# Reading a minibinder interface, mutation by mutation

A helical glutamate, ringed by the binder's basic side chains, marks this site on the toxin component of a Streptomyces Fic family toxin-antitoxin system. The structures and outcomes below are computed, not measured, and real binding may differ.

Target: MDLHIDVPWILQVAEVAGAADPAPDDYGIPVAAVACHRAELLETPVYEGPYARAAALVHILGRCRWLERSNMAVAAATGVMYLEASGIPVKPTREDAVALRDMLRDPACTTARLATLLQTWPRST

Starting minibinder, 74 residues: SVVEVDALSDEQARELLKAVLKERYARMLRSDDPEERRSFFETIREVAQAPRGSSAYRAILARQLREAGIEVIQ

Backbone model:
């Protein structure tokens, strides 16, 4: 199932997950994240599956500063909530959050690498 | 204490709902209960769709306060 989210959803996530009510500096960034995760080329989704779509959101929100603070926390929260909404329960550890932060800071970060990282977050038996 | 939801200004209602949802988010991150996690996502979707200043927004706030154990009147 292809879950697509919108800008109001991202803004509500930022309001909940952000520290000290961070003001948006650039509303264009969540607009871009929404456009990216639902992108099609020749009527074919660019990002297939929930992990790829979550990675598309997290990549932009975590690498393009758009809030005065908490950009990485909001990116991580967006990833968690997107996967949960897609039917994938995730409970990332503190170490998982650190790995995500480190990957987002890496100049070589790609959506494909992020999607692979996110696939390690489910821990059901 | 008792919260009168319809007496709050739009800003007061937003700040209170934000505080309640921030506490639920922290609790969700620690929870092993799949229903609690799913319920929180549904709440976030509902809040995102409710216009600020609307009766729908205030109804969500009232419900969230009651679930948090806070006495509410309208």

That glutamate is the target's E15. The binder's first helix lies against it and the neighbouring V16 and D21, while its second helix meets the target's Q12, M81 and E84. Each variant is built from the best design so far, the incumbent, and compared with it.

## 1. K to H at position 18

The binder's K18, on the first helix, rests against target E15 and forms a salt bridge with D21. Does the histidine variant lose predicted affinity?

Prediction: Yes, affinity is lost, and K18 stays. No reliable bound arrangement emerges. Histidine, shorter and mostly neutral, probably cannot replace a positive charge between these acids.

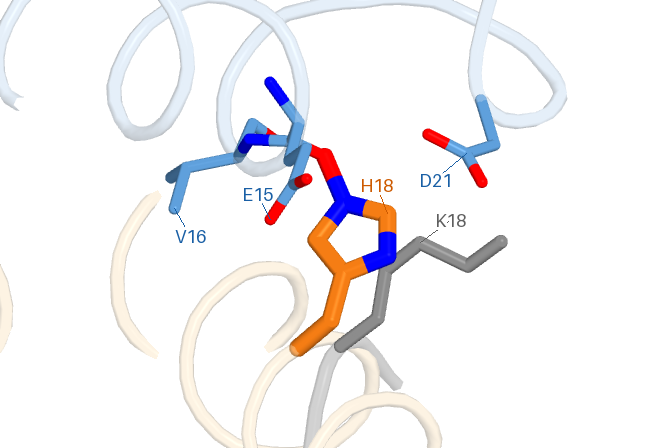
K to H at position 18, with the old side chain gray, the new one orange, and target E15, V16 and D21 blue. Throughout, dashed lines are the polar contacts of just the one model drawn; the text counts only contacts that most of the models share.

## 2. I to E at position 44

On the second helix, I44 leans against target Q12. Would a glutamate variant outcompete the incumbent?

Prediction: No, plausibly it would lose, so I44 remains. Its placement on the target is uncertain. The cost of burying a charge between helices is a likely cause.

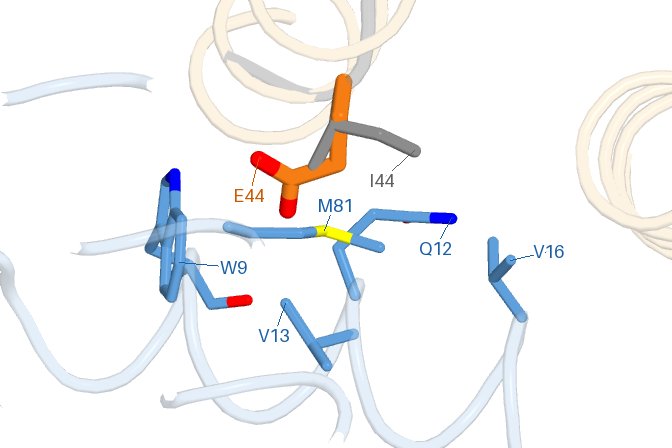
I to E at position 44, overlaid on the incumbent's pose, with target Q12, V16 and M81.

## 3. Q to H at position 49

Q49, on the second helix, has no consistent partner on the target. After mutation to histidine, does modelled binding go down?

Prediction: No, it goes up instead, and H49 is carried forward. It donates a hydrogen bond to target D6, while binder A48 gains contact with target Q12. The new bond may anchor this end of the helix.

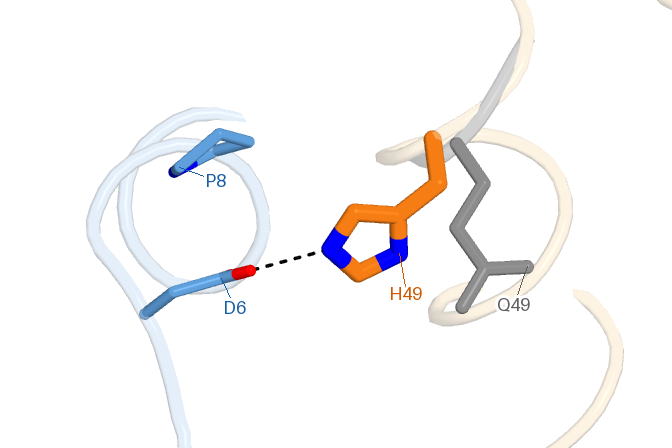
Q to H at position 49, with target D6 and P8.

## 4. F to Y at position 41

In the incumbent, F41 on the second helix touches target W9 and A85. Does the tyrosine variant lose computed affinity?

Prediction: No, it gains affinity and becomes the incumbent. Y41 lies against target V80, M81 and E84. Its polar tip may suit the edge of this nonpolar patch, although no hydrogen bond appears.

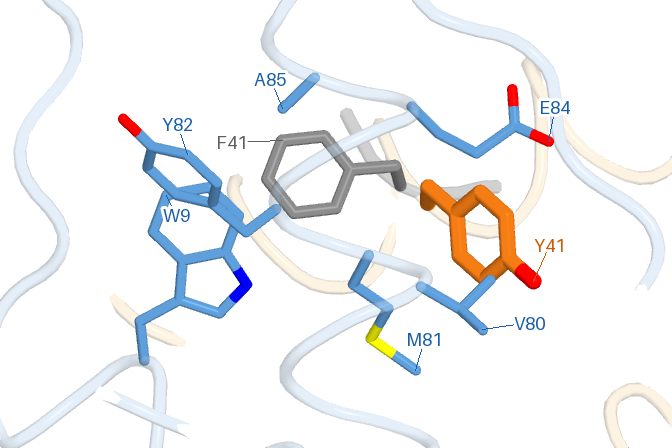
F to Y at position 41, with target W9, V80, M81, E84 and A85.

## 5. A to P at position 48

The binder's small A48 nestles against target P8, W9 and Q12. Would a proline variant outcompete the incumbent?

Prediction: No, it would probably lose, and alanine is retained. P48 keeps those neighbours, but binder Y41, R45 and H49 lose their packing against target V80, W9 and D6, respectively. Proline lacks a backbone amide hydrogen and may distort the second helix.

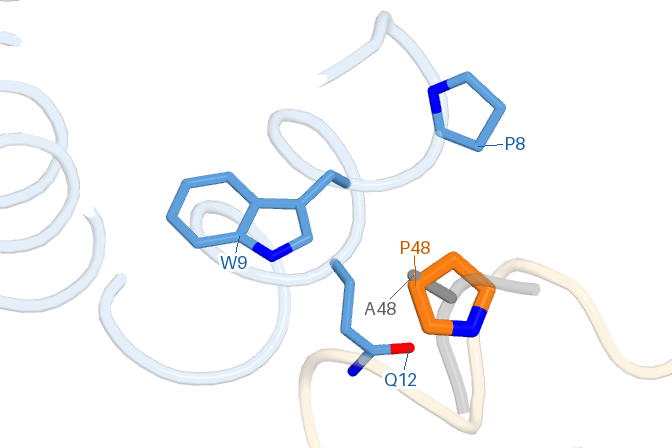
A to P at position 48, with target P8, W9 and Q12.

## 6. R to F at position 45

R45, on the second helix, lies against target W9. With phenylalanine there, does predicted binding fall?

Prediction: No, it stays about level, and the incumbent keeps R45. F45 touches the same tryptophan, suggesting that either side chain can cover it and the charge matters little.

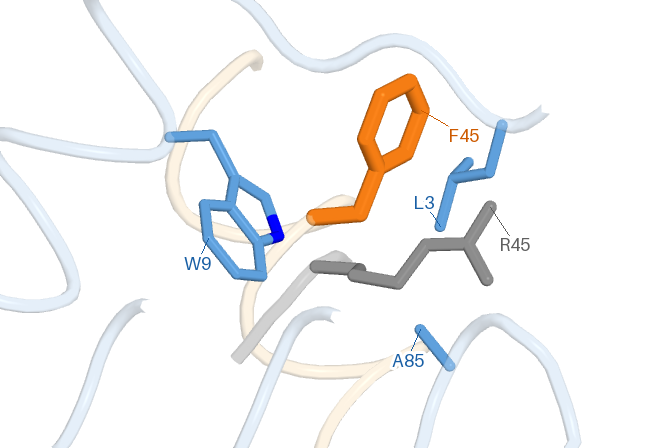
R to F at position 45, with target L3, W9 and A85.

## 7. Y to H at position 25

Y25 reaches from the first helix to target V16, A17 and M81. Does the histidine variant lose modelled affinity?

Prediction: Yes, a great deal, so Y25 stays. The variant has no dependable docked position. A smaller, more polar ring probably covers this hydrophobic surface poorly.

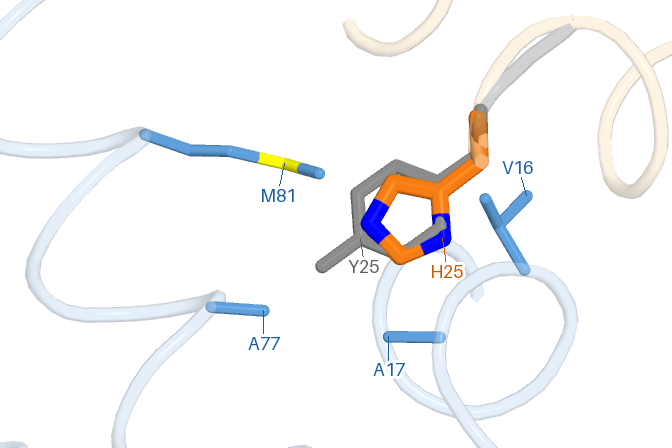
Y to H at position 25, overlaid on the incumbent's pose, with target V16, A17, A77 and M81.

## 8. Y to F at position 25

This mutation removes the hydroxyl from the same binder ring, which sits on target V16, A17 and M81. Would the variant outcompete the incumbent?

Prediction: No, plausibly it would lose by a wide margin, and tyrosine remains. F25 keeps those partners and adds target A77, and binder R14 gains a salt bridge with target D21. However, binder F40 and I44 lose target V16, and binder Y41 loses target V80. The penalty may therefore come from altered packing along the second helix.

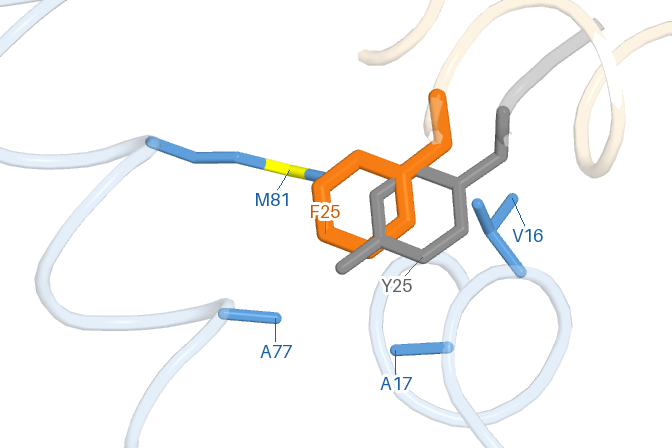
Y to F at position 25, with target V16, A17, A77 and M81.

## 9. L to H at position 21

L21, on the first helix, makes a nonpolar contact with target V16. After mutation to histidine, does computed binding drop?

Prediction: Yes, steeply, and L21 is kept. The variant cannot be placed with confidence. A polar ring is presumably a poor partner for valine's methyl groups.

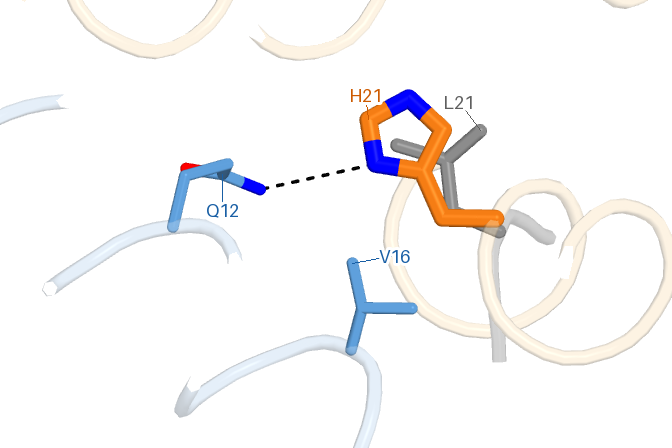
L to H at position 21, with target Q12 and V16.

## 10. K to R at position 22 and Y to M at position 41

The binder's K22 touches target V16 and hydrogen bonds to the G18 backbone. On the other helix, Y41 meets target V80, M81 and E84. Does the double variant lose predicted affinity?

Prediction: No, it gains affinity, and both mutations are adopted. R22 still touches target V16 and bonds to the backbones of E15, V16 and G18. M41 fits among target W9, M81, E84 and A85.

Elsewhere, binder F40 trades target V16 for M81, and binder H49 gains target P8. Binder Y25 and I44 lose target A17 and V16, respectively, and binder R37 approaches the target's similarly charged K91. Arginine may cap the carbonyls ending the target helix, and flexible methionine may fit more easily, but neither mutation can be credited alone.

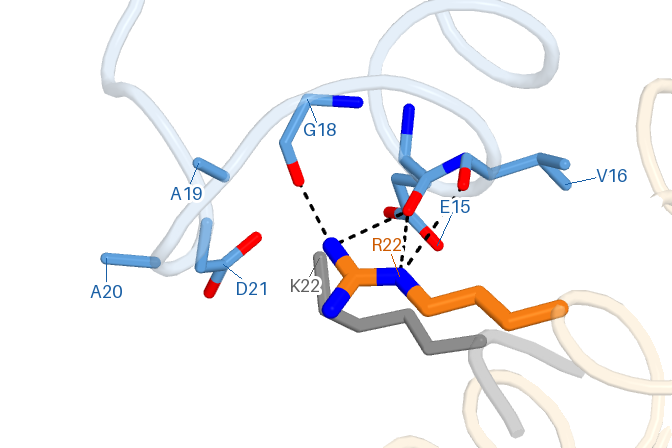
K to R at position 22, with target E15, V16, G18 and D21.

## 11. K to R at position 18

The binder's K18 still lies along target E15 and pairs with D21. Would an arginine variant outcompete the incumbent?

Prediction: Yes, plausibly it would, and it takes over. R18 rests on target E15 and forms its salt bridge there. Arginine preserves the charge, and its broad tip probably offers more ways to engage this acidic patch.

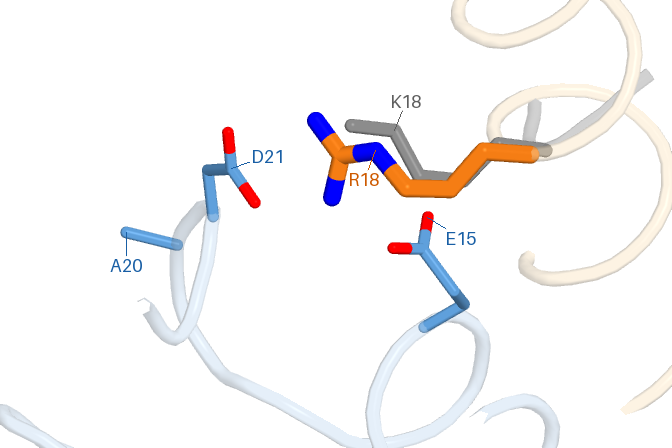
K to R at position 18, with target E15, A20 and D21.

## 12. V to L at position 47

V47, on the second helix, sits against target Q12. With leucine in its place, does modelled binding go down?

Prediction: Yes, it goes down, leaving the incumbent unchanged. L47 still touches target Q12, but binder A48 loses that contact, and binder H49 no longer rests against target D6. The extra bulk may nudge the helix away.

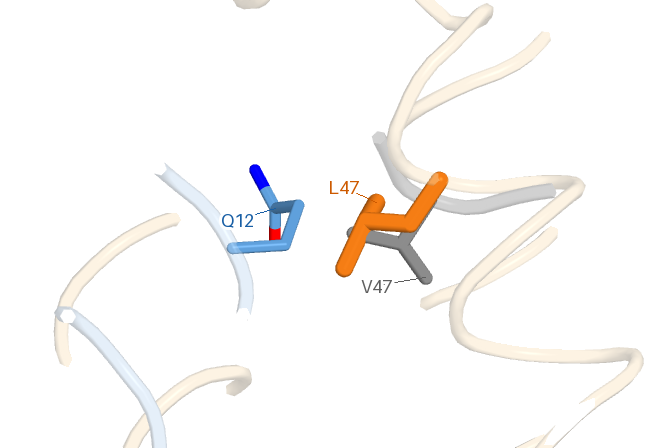
V to L at position 47, with target Q12.

## 13. R to Y at position 18 and V to T at position 47

The binder's R18 forms a salt bridge with target E15, and its V47 touches target Q12. Does this double variant lose computed affinity?

Prediction: Yes, the loss is large, and the pair is discarded. Y18 touches target E15 without a salt bridge, while T47 keeps target Q12. Binder R22 loses its bonds to the target's V16 and G18 backbones, and binder M41 loses target A85. The missing charge is a plausible cause, though this variant alone cannot separate the mutations.

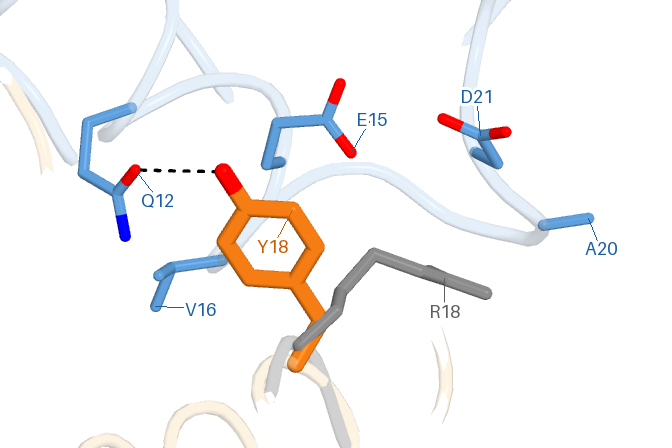
R to Y at position 18, with target E15, V16 and D21.

## 14. L to K at position 29

L29, late in the first helix, only grazes target V80 and K91. Would a lysine variant outcompete the incumbent?

Prediction: No, it would probably lose heavily, so L29 stays. No convincing complex emerges. Such faint contacts do not explain the size of the loss, though repulsion from target K91 could contribute.

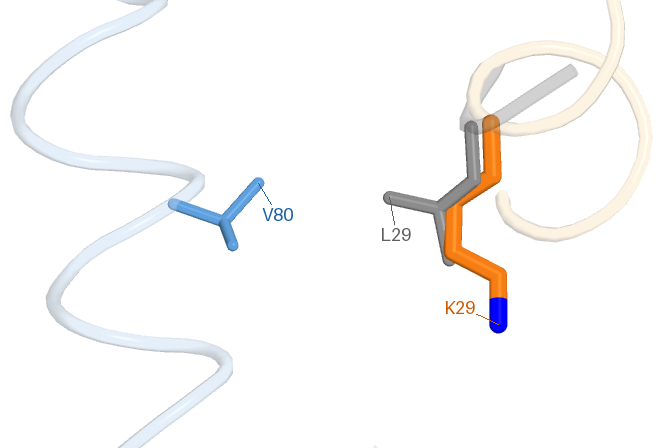
L to K at position 29, overlaid on the incumbent's pose, with target V80.

## 15. V to T at position 47

Here only the binder's V47, beside target Q12, changes. Does predicted binding fall with threonine alone?

Prediction: No, it rises instead, and T47 joins the incumbent. It still touches target Q12, so the contacts do not explain the gain. Threonine is about valine's size, and its hydroxyl may suit a polar neighbour. The result also points to Y18 as the liability in variant 13.

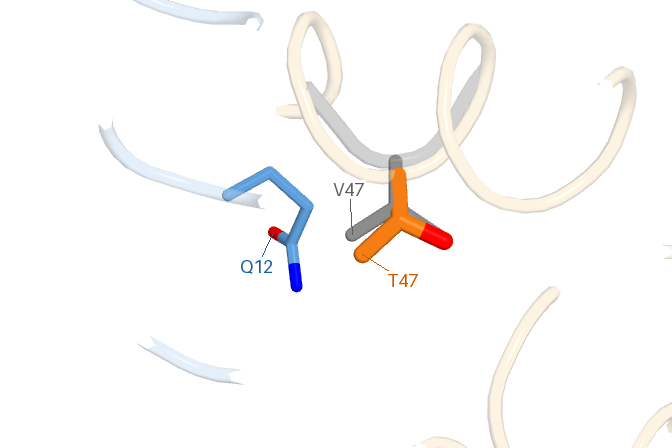
V to T at position 47, with target Q12.

## 16. Y to F at position 25

In the present incumbent, Y25 touches target V16, A77 and M81. Does the phenylalanine variant lose modelled affinity in this setting?

Prediction: No, affinity is roughly preserved, and the incumbent stands. F25 keeps those partners and adds target V80. The contrast with variant 8 suggests that the hydroxyl's value depends on its surroundings, since binder positions 18, 22, 41 and 47 now differ.

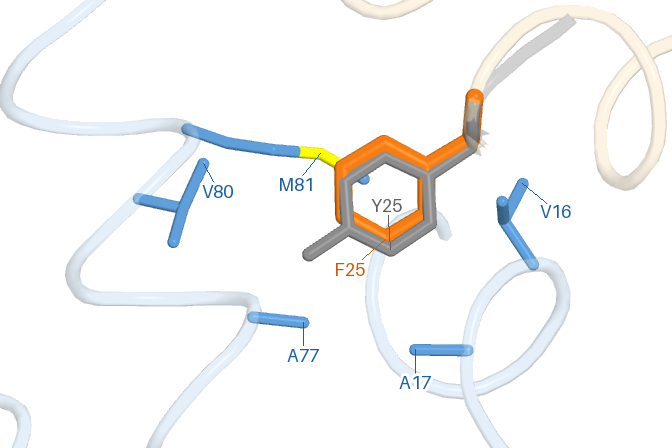
Y to F at position 25, with target V16, A77, V80 and M81.

## What the predictions favor

Variant 15 is the best design, with a confidently modelled interface and a large predicted advantage over the start. It carries R18, R22, M41, T47 and H49.

Final sequence: SVVEVDALSDEQARELLRAVLRERYARMLRSDDPEERRSFMETIRETAHAPRGSSAYRAILARQLREAGIEVIQ

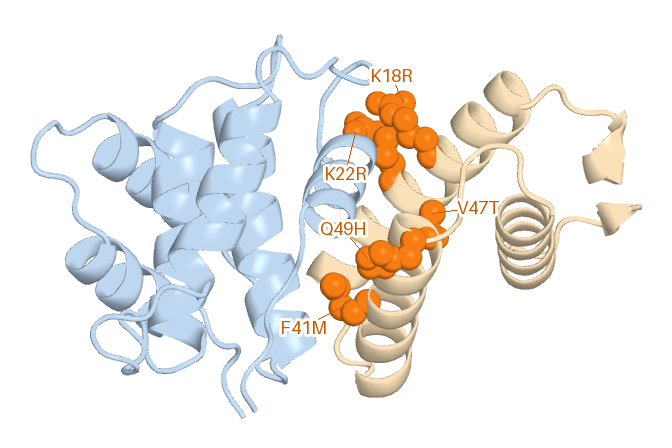
The whole final complex, with the target pale blue, the binder pale orange, and side chains that differ from the start as orange spheres.

Around the target's E15 and D21, the predictions favor long, positive side chains: binder R14, R18 and R52 supply salt bridges, while R22 bonds to the nearby backbone. Over the target's V16 and M81, they favor hydrophobic cover from binder L21, F40, M41 and I44, plus a six-membered aromatic ring at position 25, where tyrosine is the safer choice.

Near the target's P8 and Q12, compact side chains such as binder T47 and A48 fare best, with H49 reaching target D6. At the opposite rim, binder R37 and D32 complement the charges of target E84 and K91.

The predictions argue against removing the binder's charge at position 18, placing histidine at 21 or 25, or introducing lysine at 29, glutamate at 44, extra bulk at 47 or proline at 48.